# Designing a minibinder against propionyl-CoA carboxylase

A tyrosine that offers both a ring to lean on and a hydroxyl to hydrogen-bond with marks this site, which is otherwise built largely from hydrophobic strands. The target is propionyl-CoA carboxylase from Bradymonadales, possibly a single domain of it, and the binder is a 64-residue protein with two helices. All structures and outcomes here come from computational prediction, with no binding measured.

Target sequence: MKSKSNYYVSCESEDARHYQVETLADGRYRVLTPGGEELLVDAFAPGAGQLHIVCAGQSLDAEVRADNTDFHVQLRGERHVIEVLNERQKRMAAAGIGGKKVAGPDLVSPMAGKIVAVTAQLGAAVIQGQTVVIVEAMKMENDLKAHRDGIVAAVHVQEGQLVEIGHVLVTIEDAP

Starting binder sequence: SDDEEDEELMKAFLKTLAQLLMEYAELKENGGSPEELDEVMKLMIVNYIGFIEVLEKRRARRNQ

The two are predicted to dock like this:
Amino acid sequence: MKSKSNYYVSCESEDARHYQVETLADGRYRVLTPGGEELLVDAFAPGAGQLHIVCAGQSLDAEVRADNTDFHVQLRGERHVIEVLNERQKRMAAAGIGGKKVAGPDLVSPMAGKIVAVTAQLGAAVIQGQTVVIVEAMKMENDLKAHRDGIVAAVHVQEGQLVEIGHVLVTIEDAP
Amino acid sequence: SDDEEDEELMKAFLKTLAQLLMEYAELKENGGSPEELDEVMKLMIVNYIGFIEVLEKRRARRNQ
Repeated sequence: MKSKSNYYVSCESEDARHYQVETLADGRYRVLTPGGEELLVDAFAPGAGQLHIVCAGQSLDAEVRADNTDFHVQLRGERHVIEVLNERQKRMAAAGIGGKKVAGPDLVSPMAGKIVAVTAQLGAAVIQGQTVVIVEAMKMENDLKAHRDGIVAAVHVQEGQLVEIGHVLVTIEDAP
Repeated sequence: SDDEEDEELMKAFLKTLAQLLMEYAELKENGGSPEELDEVMKLMIVNYIGFIEVLEKRRARRNQ
């Protein structure tokens, strides 16, 4: 019976965290944490959006209630609100349908410097937070990131070019 | 800082957990196999435990 699974969880700036989870014959779970702690976990989903966990003799609840695109997560008596959007919902929100402000199509330089790289290509799809231009200022390379999802409609700069604050770098428009 | 990194990691765990709960419910409604449901449950457990670990580390740091 193959019941053991290995999970590697990473964040942008962190080494991967390794978890090992084994389903036991009685339906409980054995969890080995990154810190070497072994936990015996009883877990089940009593209803939609609910997760009940018993660990180390304590009852720990997680409840998620959907409210449009927001999720209200209650853990250990604390309430957390998380916005979860799929790709389509992100695009609608960027266009103002979800009630969020939408920045204009032009990405401008926040600093004076020299363009080291242009990673955006005309006609390519980009997502918010994706590096599109790299600028060298004060001997440091600075990633300039897309401010919205979309299609690169124009690239206004090239490698080696000097730019000032407010110089238009790329134009990002909604996908057709 | 340590607090900013912990906050981002906690948000990632919670976001993943919320997505997994939605996936679990959909899979169960659509007749997912016990093996498929078990794999999603394992992922939910990891993200829950991971969140609690970071939360407890942050609380311990603030109480010192």

The tyrosine is target Y29, which meets binder helix 2. Helix 1 lies along target V64, F71 and I82. Each candidate applies mutations to the running best and is compared with it. Mutated positions always belong to the binder.

## M41→F, K42→H and L43→R

In helix 2, M41 rests on target Y29, A43, F44 and L51. K42 hydrogen-bonds to target S5 and the S3 backbone while lying against Y7, V21 and Y29, and L43 touches target Y7. Computed binding drops sharply.

The binder moves. F41 loses target Y29, H42 bonds to target Y7 and T23 instead of the serines, and R43 still touches Y7. Stiff rings may fit here less well than flexible chains, though no mutation is isolated.

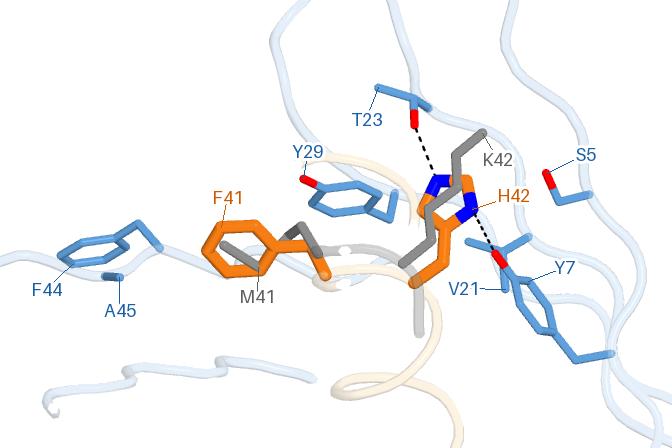
K42→H and M41→F near target S5, Y7, T23, Y29 and F44, with old side chains gray, new ones orange and target residues blue. The close-ups each come from a single predicted structure, whose polar contacts are dashed; only those that persist from model to model count as bonds in the text.

## Y24→K and E53→D

Y24 in helix 1 leans on target A45, while E53 in helix 2 hydrogen-bonds to target Y19 and touches T33. The candidate comes out behind in the prediction.

K24 still reaches target A45. The shorter D53 gives up both glutamate contacts for a salt bridge with target R17, which apparently does not make up for those losses or the missing ring at 24.

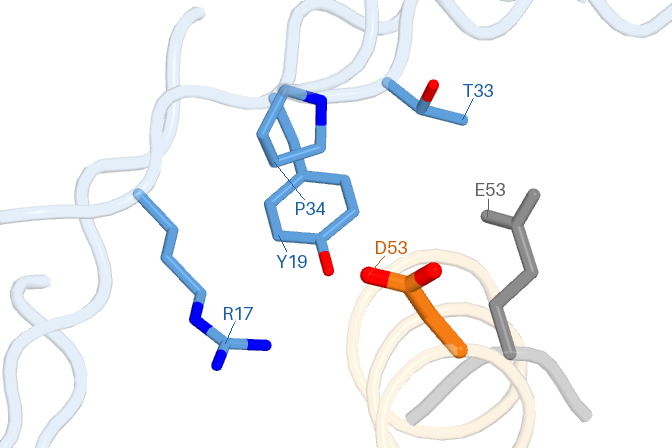
E53→D beside target R17, Y19, T33 and P34.

## L21→Q and E56→V

L21 in helix 1 contacts target V64, and E56 in helix 2 forms a salt bridge with target R76. This pair is predicted to bind worse.

In a shifted pose, Q21 meets target L51 and V56 meets target L75. The cost could come from losing the salt bridge, from placing an amide among hydrophobic side chains, or from both.

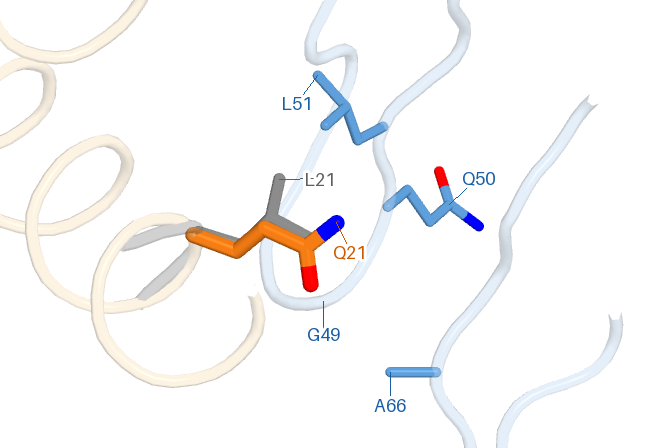
L21→Q near target G49, Q50 and L51, with the old binder overlaid on the new pose.

## M22→R, A25→V and D38→F

In helix 1, M22 lies against target F71 and A25 grazes target A48. D38 in helix 2 hydrogen-bonds to target T23 and Y29. The candidate falls far behind in the prediction.

It has no reliable placement, so new contacts cannot be read. Phenylalanine cannot make the aspartate's hydrogen bonds, and arginine brings charge to a hydrophobic patch; either might be responsible.

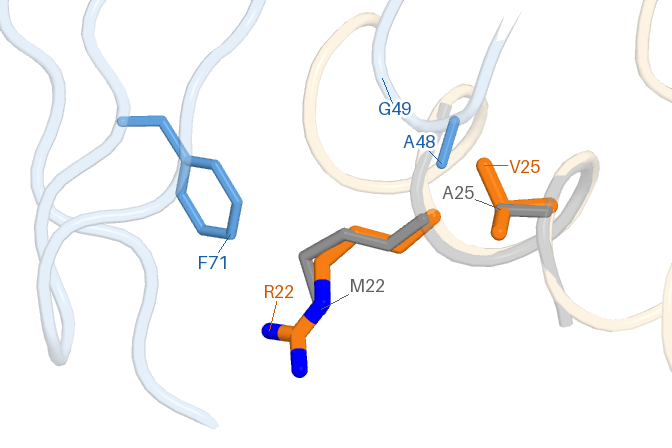
M22→R and A25→V near target A48, G49 and F71, with the variant overlaid on the earlier pose.

## L21→Y and M44→L

L21 touches target V64, and M44 in helix 2 touches target L51. Computed binding goes down.

L44 keeps its partner. Y21 leaves target V64 and hydrogen-bonds to the backbone of target G49 and Q50. Those bonds may be a poor trade for hydrophobic contact, although the mutation at 44 could also contribute.

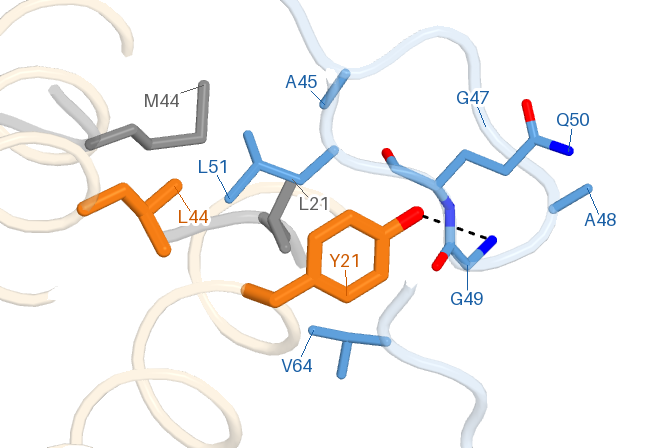
L21→Y and M44→L near target G49, Q50, L51 and V64.

## E5→N and L21→E

E5, early in helix 1, sits near the like charge of target E14, and L21 again starts against target V64. The prediction puts this candidate behind.

The pose changes, N5 has no lasting contact, and E21 bonds to the target G49 backbone. Any relief from repulsion seems insufficient. Like glutamine and tyrosine, glutamate loses target V64, suggesting that position 21 suits a nonpolar side chain.

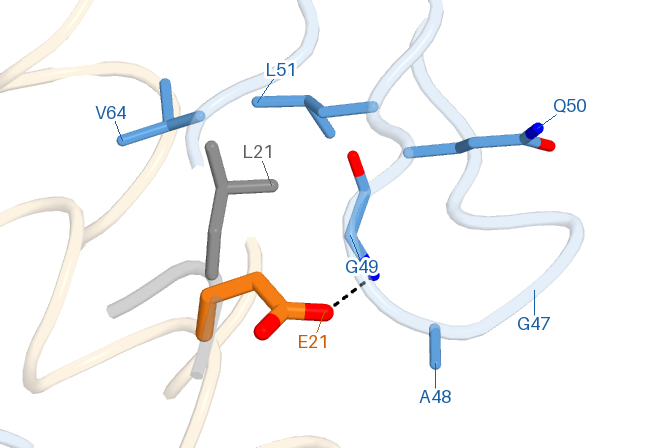
L21→E near target G49, L51 and V64.

## L9→M and V46→A

L9 in helix 1 contacts target C11, while V46 in helix 2 sits against target Y7 and Y19. The result is predicted to bind worse.

M9 moves to target R17, and A46 retains only target Y19. Alanine is plausibly too small to span both rings, but its effect cannot be separated from that of M9.

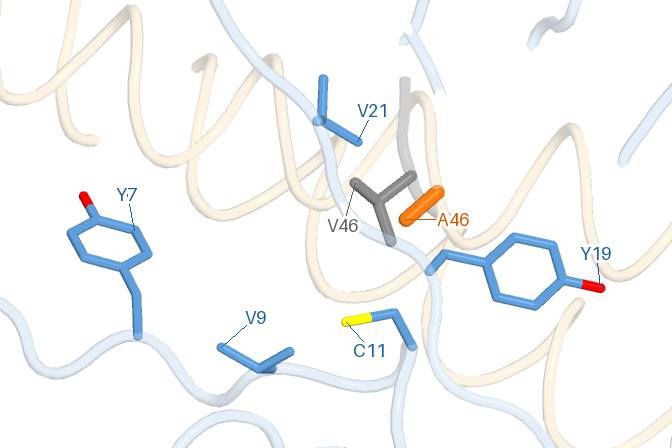
V46→A near target Y7, V9, Y19 and V21.

## E23→Y and A25→D

Both positions are in helix 1, where E23 has no consistent target contact and A25 only brushes target A48. The candidate comes out ahead in the prediction and becomes the running best.

The binder repositions. Y23 lies against target V108, S109, P110 and I165, while D25 touches target G47 and hydrogen-bonds to the G49 backbone. Binder A12 and F13 also reach target M138 and M140. The gain probably reflects a wider interface, with a ring on a nonpolar patch and a carboxylate at an exposed loop.

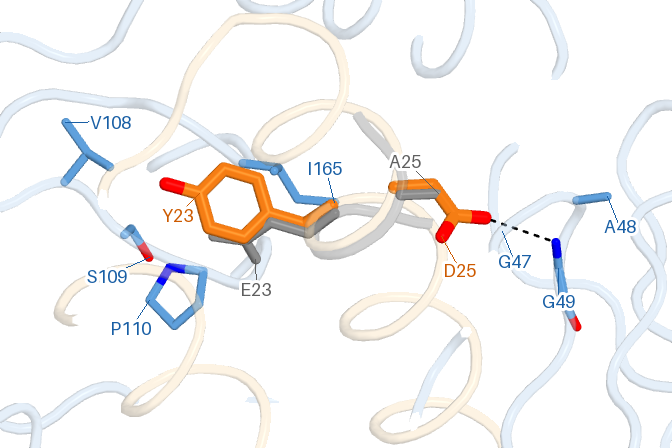
E23→Y and A25→D near target G47, G49, V108, P110 and I165, with the old binder overlaid on the new pose.

## G50→N and L55→I

In helix 2, G50 makes marginal contact with target R17 and Y19, as L55 does with target R76. Computed binding goes up, and both mutations are carried forward.

N50 fits against target V9 and Y19 and hydrogen-bonds to R17 and Y19. I55 has no stable contact. Filling the space left by glycine with a bonding side chain is the likelier explanation, though the two are only tested together.

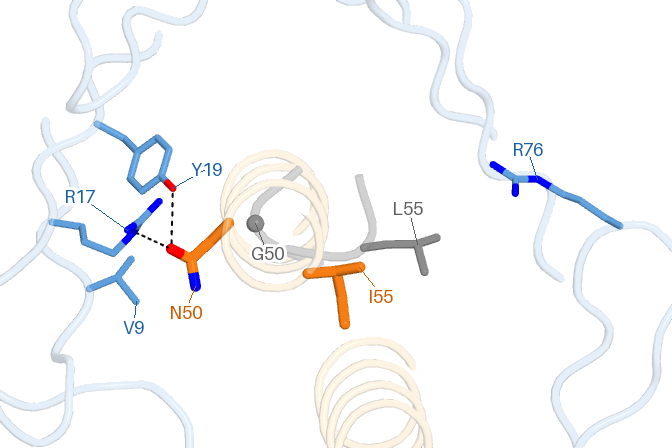
G50→N and L55→I with target V9, R17, Y19 and R76.

## A18→I and K42→L

A18 in helix 1 touches target V64 and F71. K42 now hydrogen-bonds to target S5 and T23 and lies along Y7, V21 and Y29. This candidate is predicted to bind worse.

I18 contacts target F71, V73 and I82. L42 keeps lysine's nonpolar contacts but makes no hydrogen bonds, and binder D38 loses its bond to target T23. Lysine may suit this spot because it pairs a greasy stem with a polar tip, though crowding by I18 is also possible.

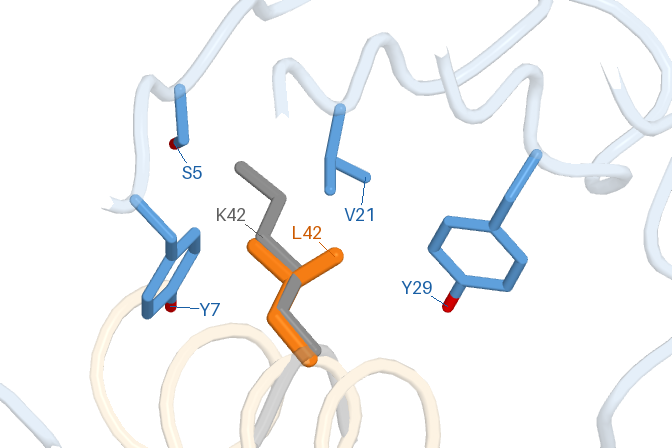
K42→L near target S5, Y7, V21 and Y29, with the old binder overlaid on the new pose.

## D38→N and I45→R

D38 bonds to target T23 and Y29, and I45, further along helix 2, nestles against target Y29, V41 and A43. Computed binding falls steeply.

No dependable pose emerges. Forcing a long, charged arginine into a hydrophobic patch is a likely cause. However, both candidates that replace D38 lose their pose, so the aspartate may matter too.

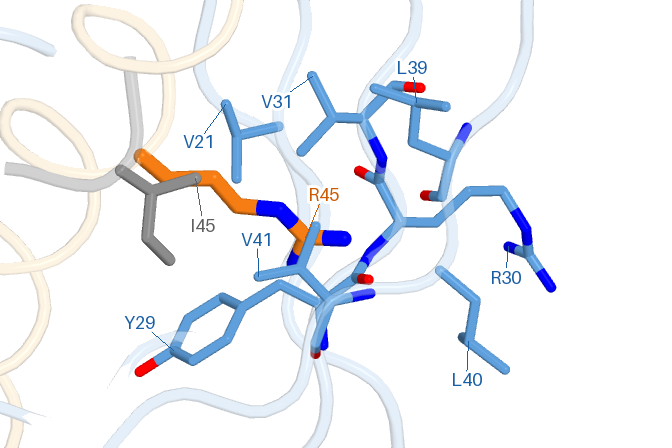
I45→R near target Y29, V31, L39 and V41, with the variant overlaid on the earlier pose.

## L43→Y and I52→S

In helix 2, L43 touches target Y7 and I52 skims target Q58. Predicted binding is essentially unchanged, and the running best stays.

Y43 keeps target Y7 and adds M138, while S52 makes no regular contact. Both positions may be fairly tolerant, or a gain and a loss may cancel.

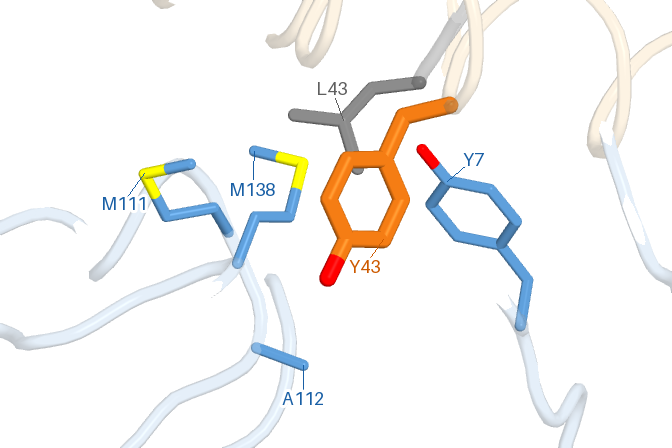
L43→Y near target Y7, M111, A112 and M138.

## L21→M, E53→Y and V54→T

L21 now contacts target G49, Q50, L51 and V64. E53 pairs with target R17, hydrogen-bonds to Y19 and touches T33, while V54 has no settled partner. The candidate is predicted to bind better and takes over as the running best.

M21 keeps target Q50, L51 and V64 and extends to A62 and F71. Y53 lies against target R17, to which T54 hydrogen-bonds. Flexible methionine may fill the hydrophobic pocket more fully, and the ring and hydroxyl may make up for the salt bridge. Their separate contributions are unknown.

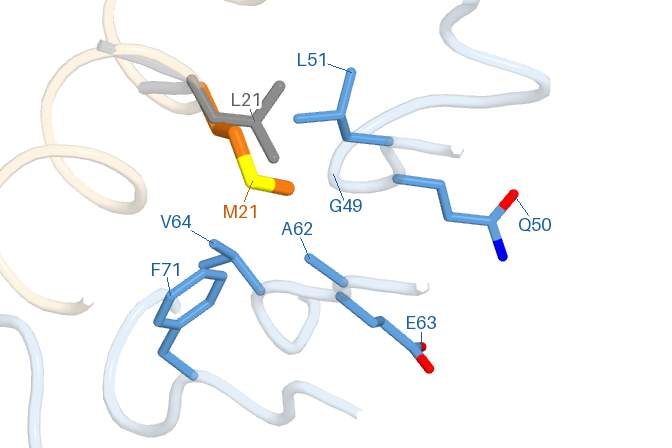
L21→M among target Q50, L51, A62, V64 and F71, with the old binder overlaid on the new pose.

## L14→N and K15→V

In helix 1, L14 sits among target F71, V73, H80 and I82, whereas K15 hardly reaches target I82 and E83. The pair comes out behind in the prediction.

The pose shifts, N14 keeps only target V73 and I82, and V15 meets target H147. Binder Y23 also loses target P110. A small amide probably substitutes poorly for leucine in this largely hydrophobic cluster.

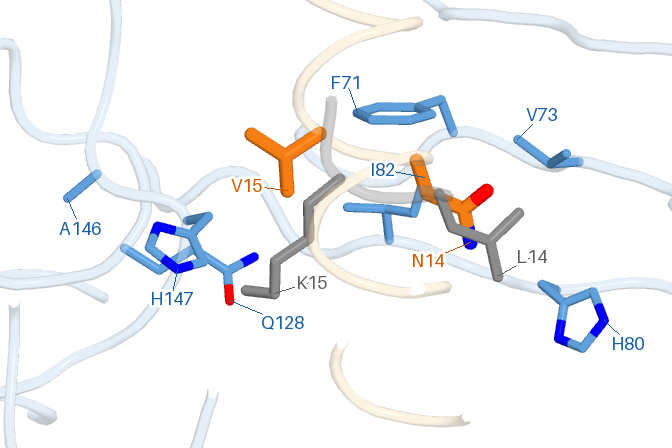
L14→N and K15→V with target F71, V73, H80, I82 and H147.

## K15→E, M21→I and Y48→L

K15 lightly touches target I82 and E83, and M21 fills the space by target Q50, L51, A62, V64 and F71. Y48 in helix 2 covers target I53, L60 and L75. Computed binding goes down.

E15 remains peripheral, I21 loses target Q50 and A62 while gaining G49, and L48 loses target L75. Branched isoleucine may lack methionine's reach, and E15 reverses a charge near target E83, but the contacts do not single out a cause.

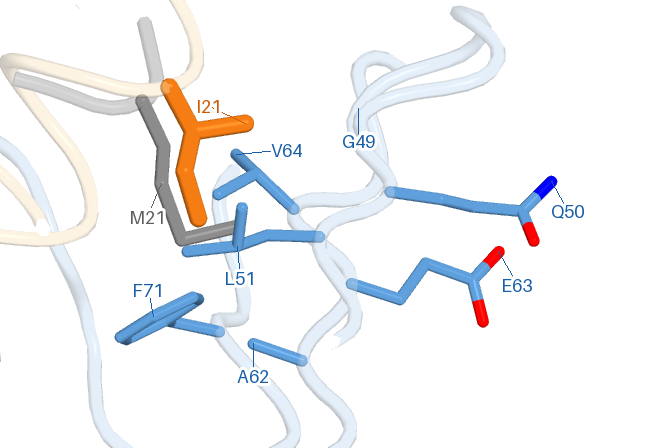
M21→I among target G49, L51, A62, V64 and F71.

## Q19→A and Y48→L

Q19 in helix 1 touches target A112 and I165 and hydrogen-bonds to the A112 backbone. Y48 contacts target I53, L60 and L75. The candidate comes out about level in the prediction, and neither mutation is kept.

A19 only grazes target P110, and L48 again loses target L75. The lost contacts appear dispensable, which points to K15→E or M21→I as the source of the previous decline.

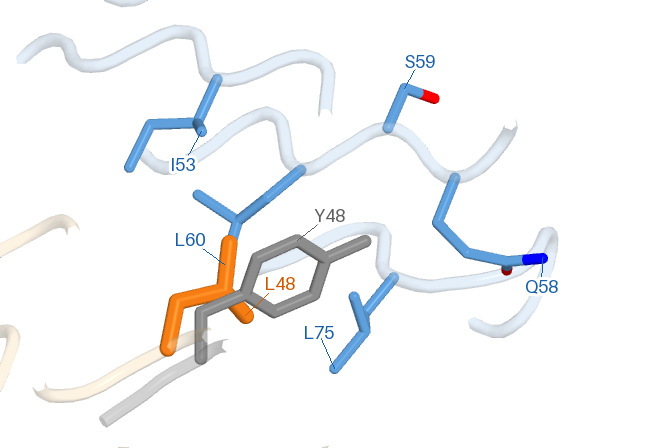
Y48→L beside target I53, L60 and L75.

## Y24→L and N50→T

Y24 rests on target A45. N50 touches target V9, Y19 and M140 and hydrogen-bonds to R17 and Y19. This candidate is predicted to bind worse.

L24 scarcely reaches target A45. T50 keeps its bond to target Y19 but not to R17, and binder T54 loses its R17 bond too. The weakened network may explain the drop, though both candidates that replace Y24 fall behind.

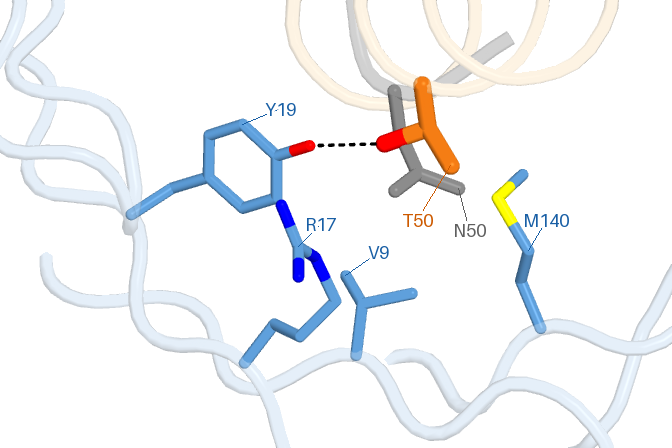
N50→T near target V9, R17, Y19 and M140.

## What the target wants from a binder

The best design carries L21→M, E23→Y, A25→D, G50→N, E53→Y, V54→T and L55→I. It comes out far ahead of the start in the prediction, with a confidently modelled interface.

Final binder sequence: SDDEEDEELMKAFLKTLAQLMMYYDELKENGGSPEELDEVMKLMIVNYINFIYTIEKRRARRNQ

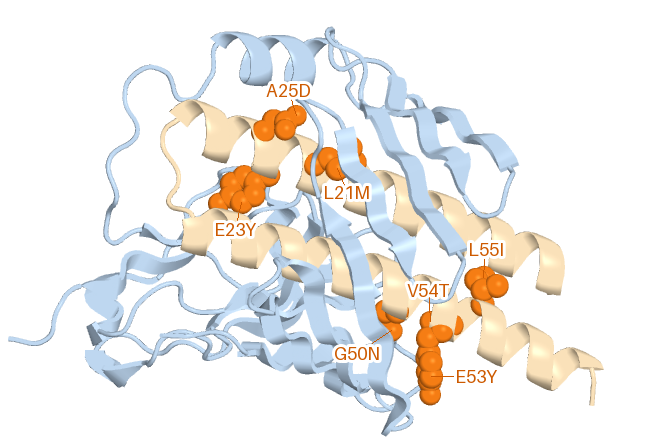
The final complex, with the target pale blue, the binder pale orange and side chains that differ from the start as orange spheres.

Because mutations come in groups, preferences at single positions are inferences. On binder helix 1, the predictions favor leucine at 14 and methionine at 21 against the hydrophobic strands around target L51, V64, F71 and I82. They also favor tyrosines at 23 and 24, facing target P110 and A45, and aspartate at 25 for the target G49 backbone.

On helix 2, they favor keeping nonpolar M41, I45 and V46 against the surface around target Y29, Y7 and Y19, with D38 and K42 supplying hydrogen bonds alongside. Near target R17, the preferred set is asparagine at 50, tyrosine at 53 and threonine at 54. Binder positions 19, 43, 48 and 52 appear to allow some variation.

The predictions argue against polar or charged side chains at binder positions 14, 21 and 45, against shrinking V46, and against giving up the hydrogen bonds of D38, K42 and N50.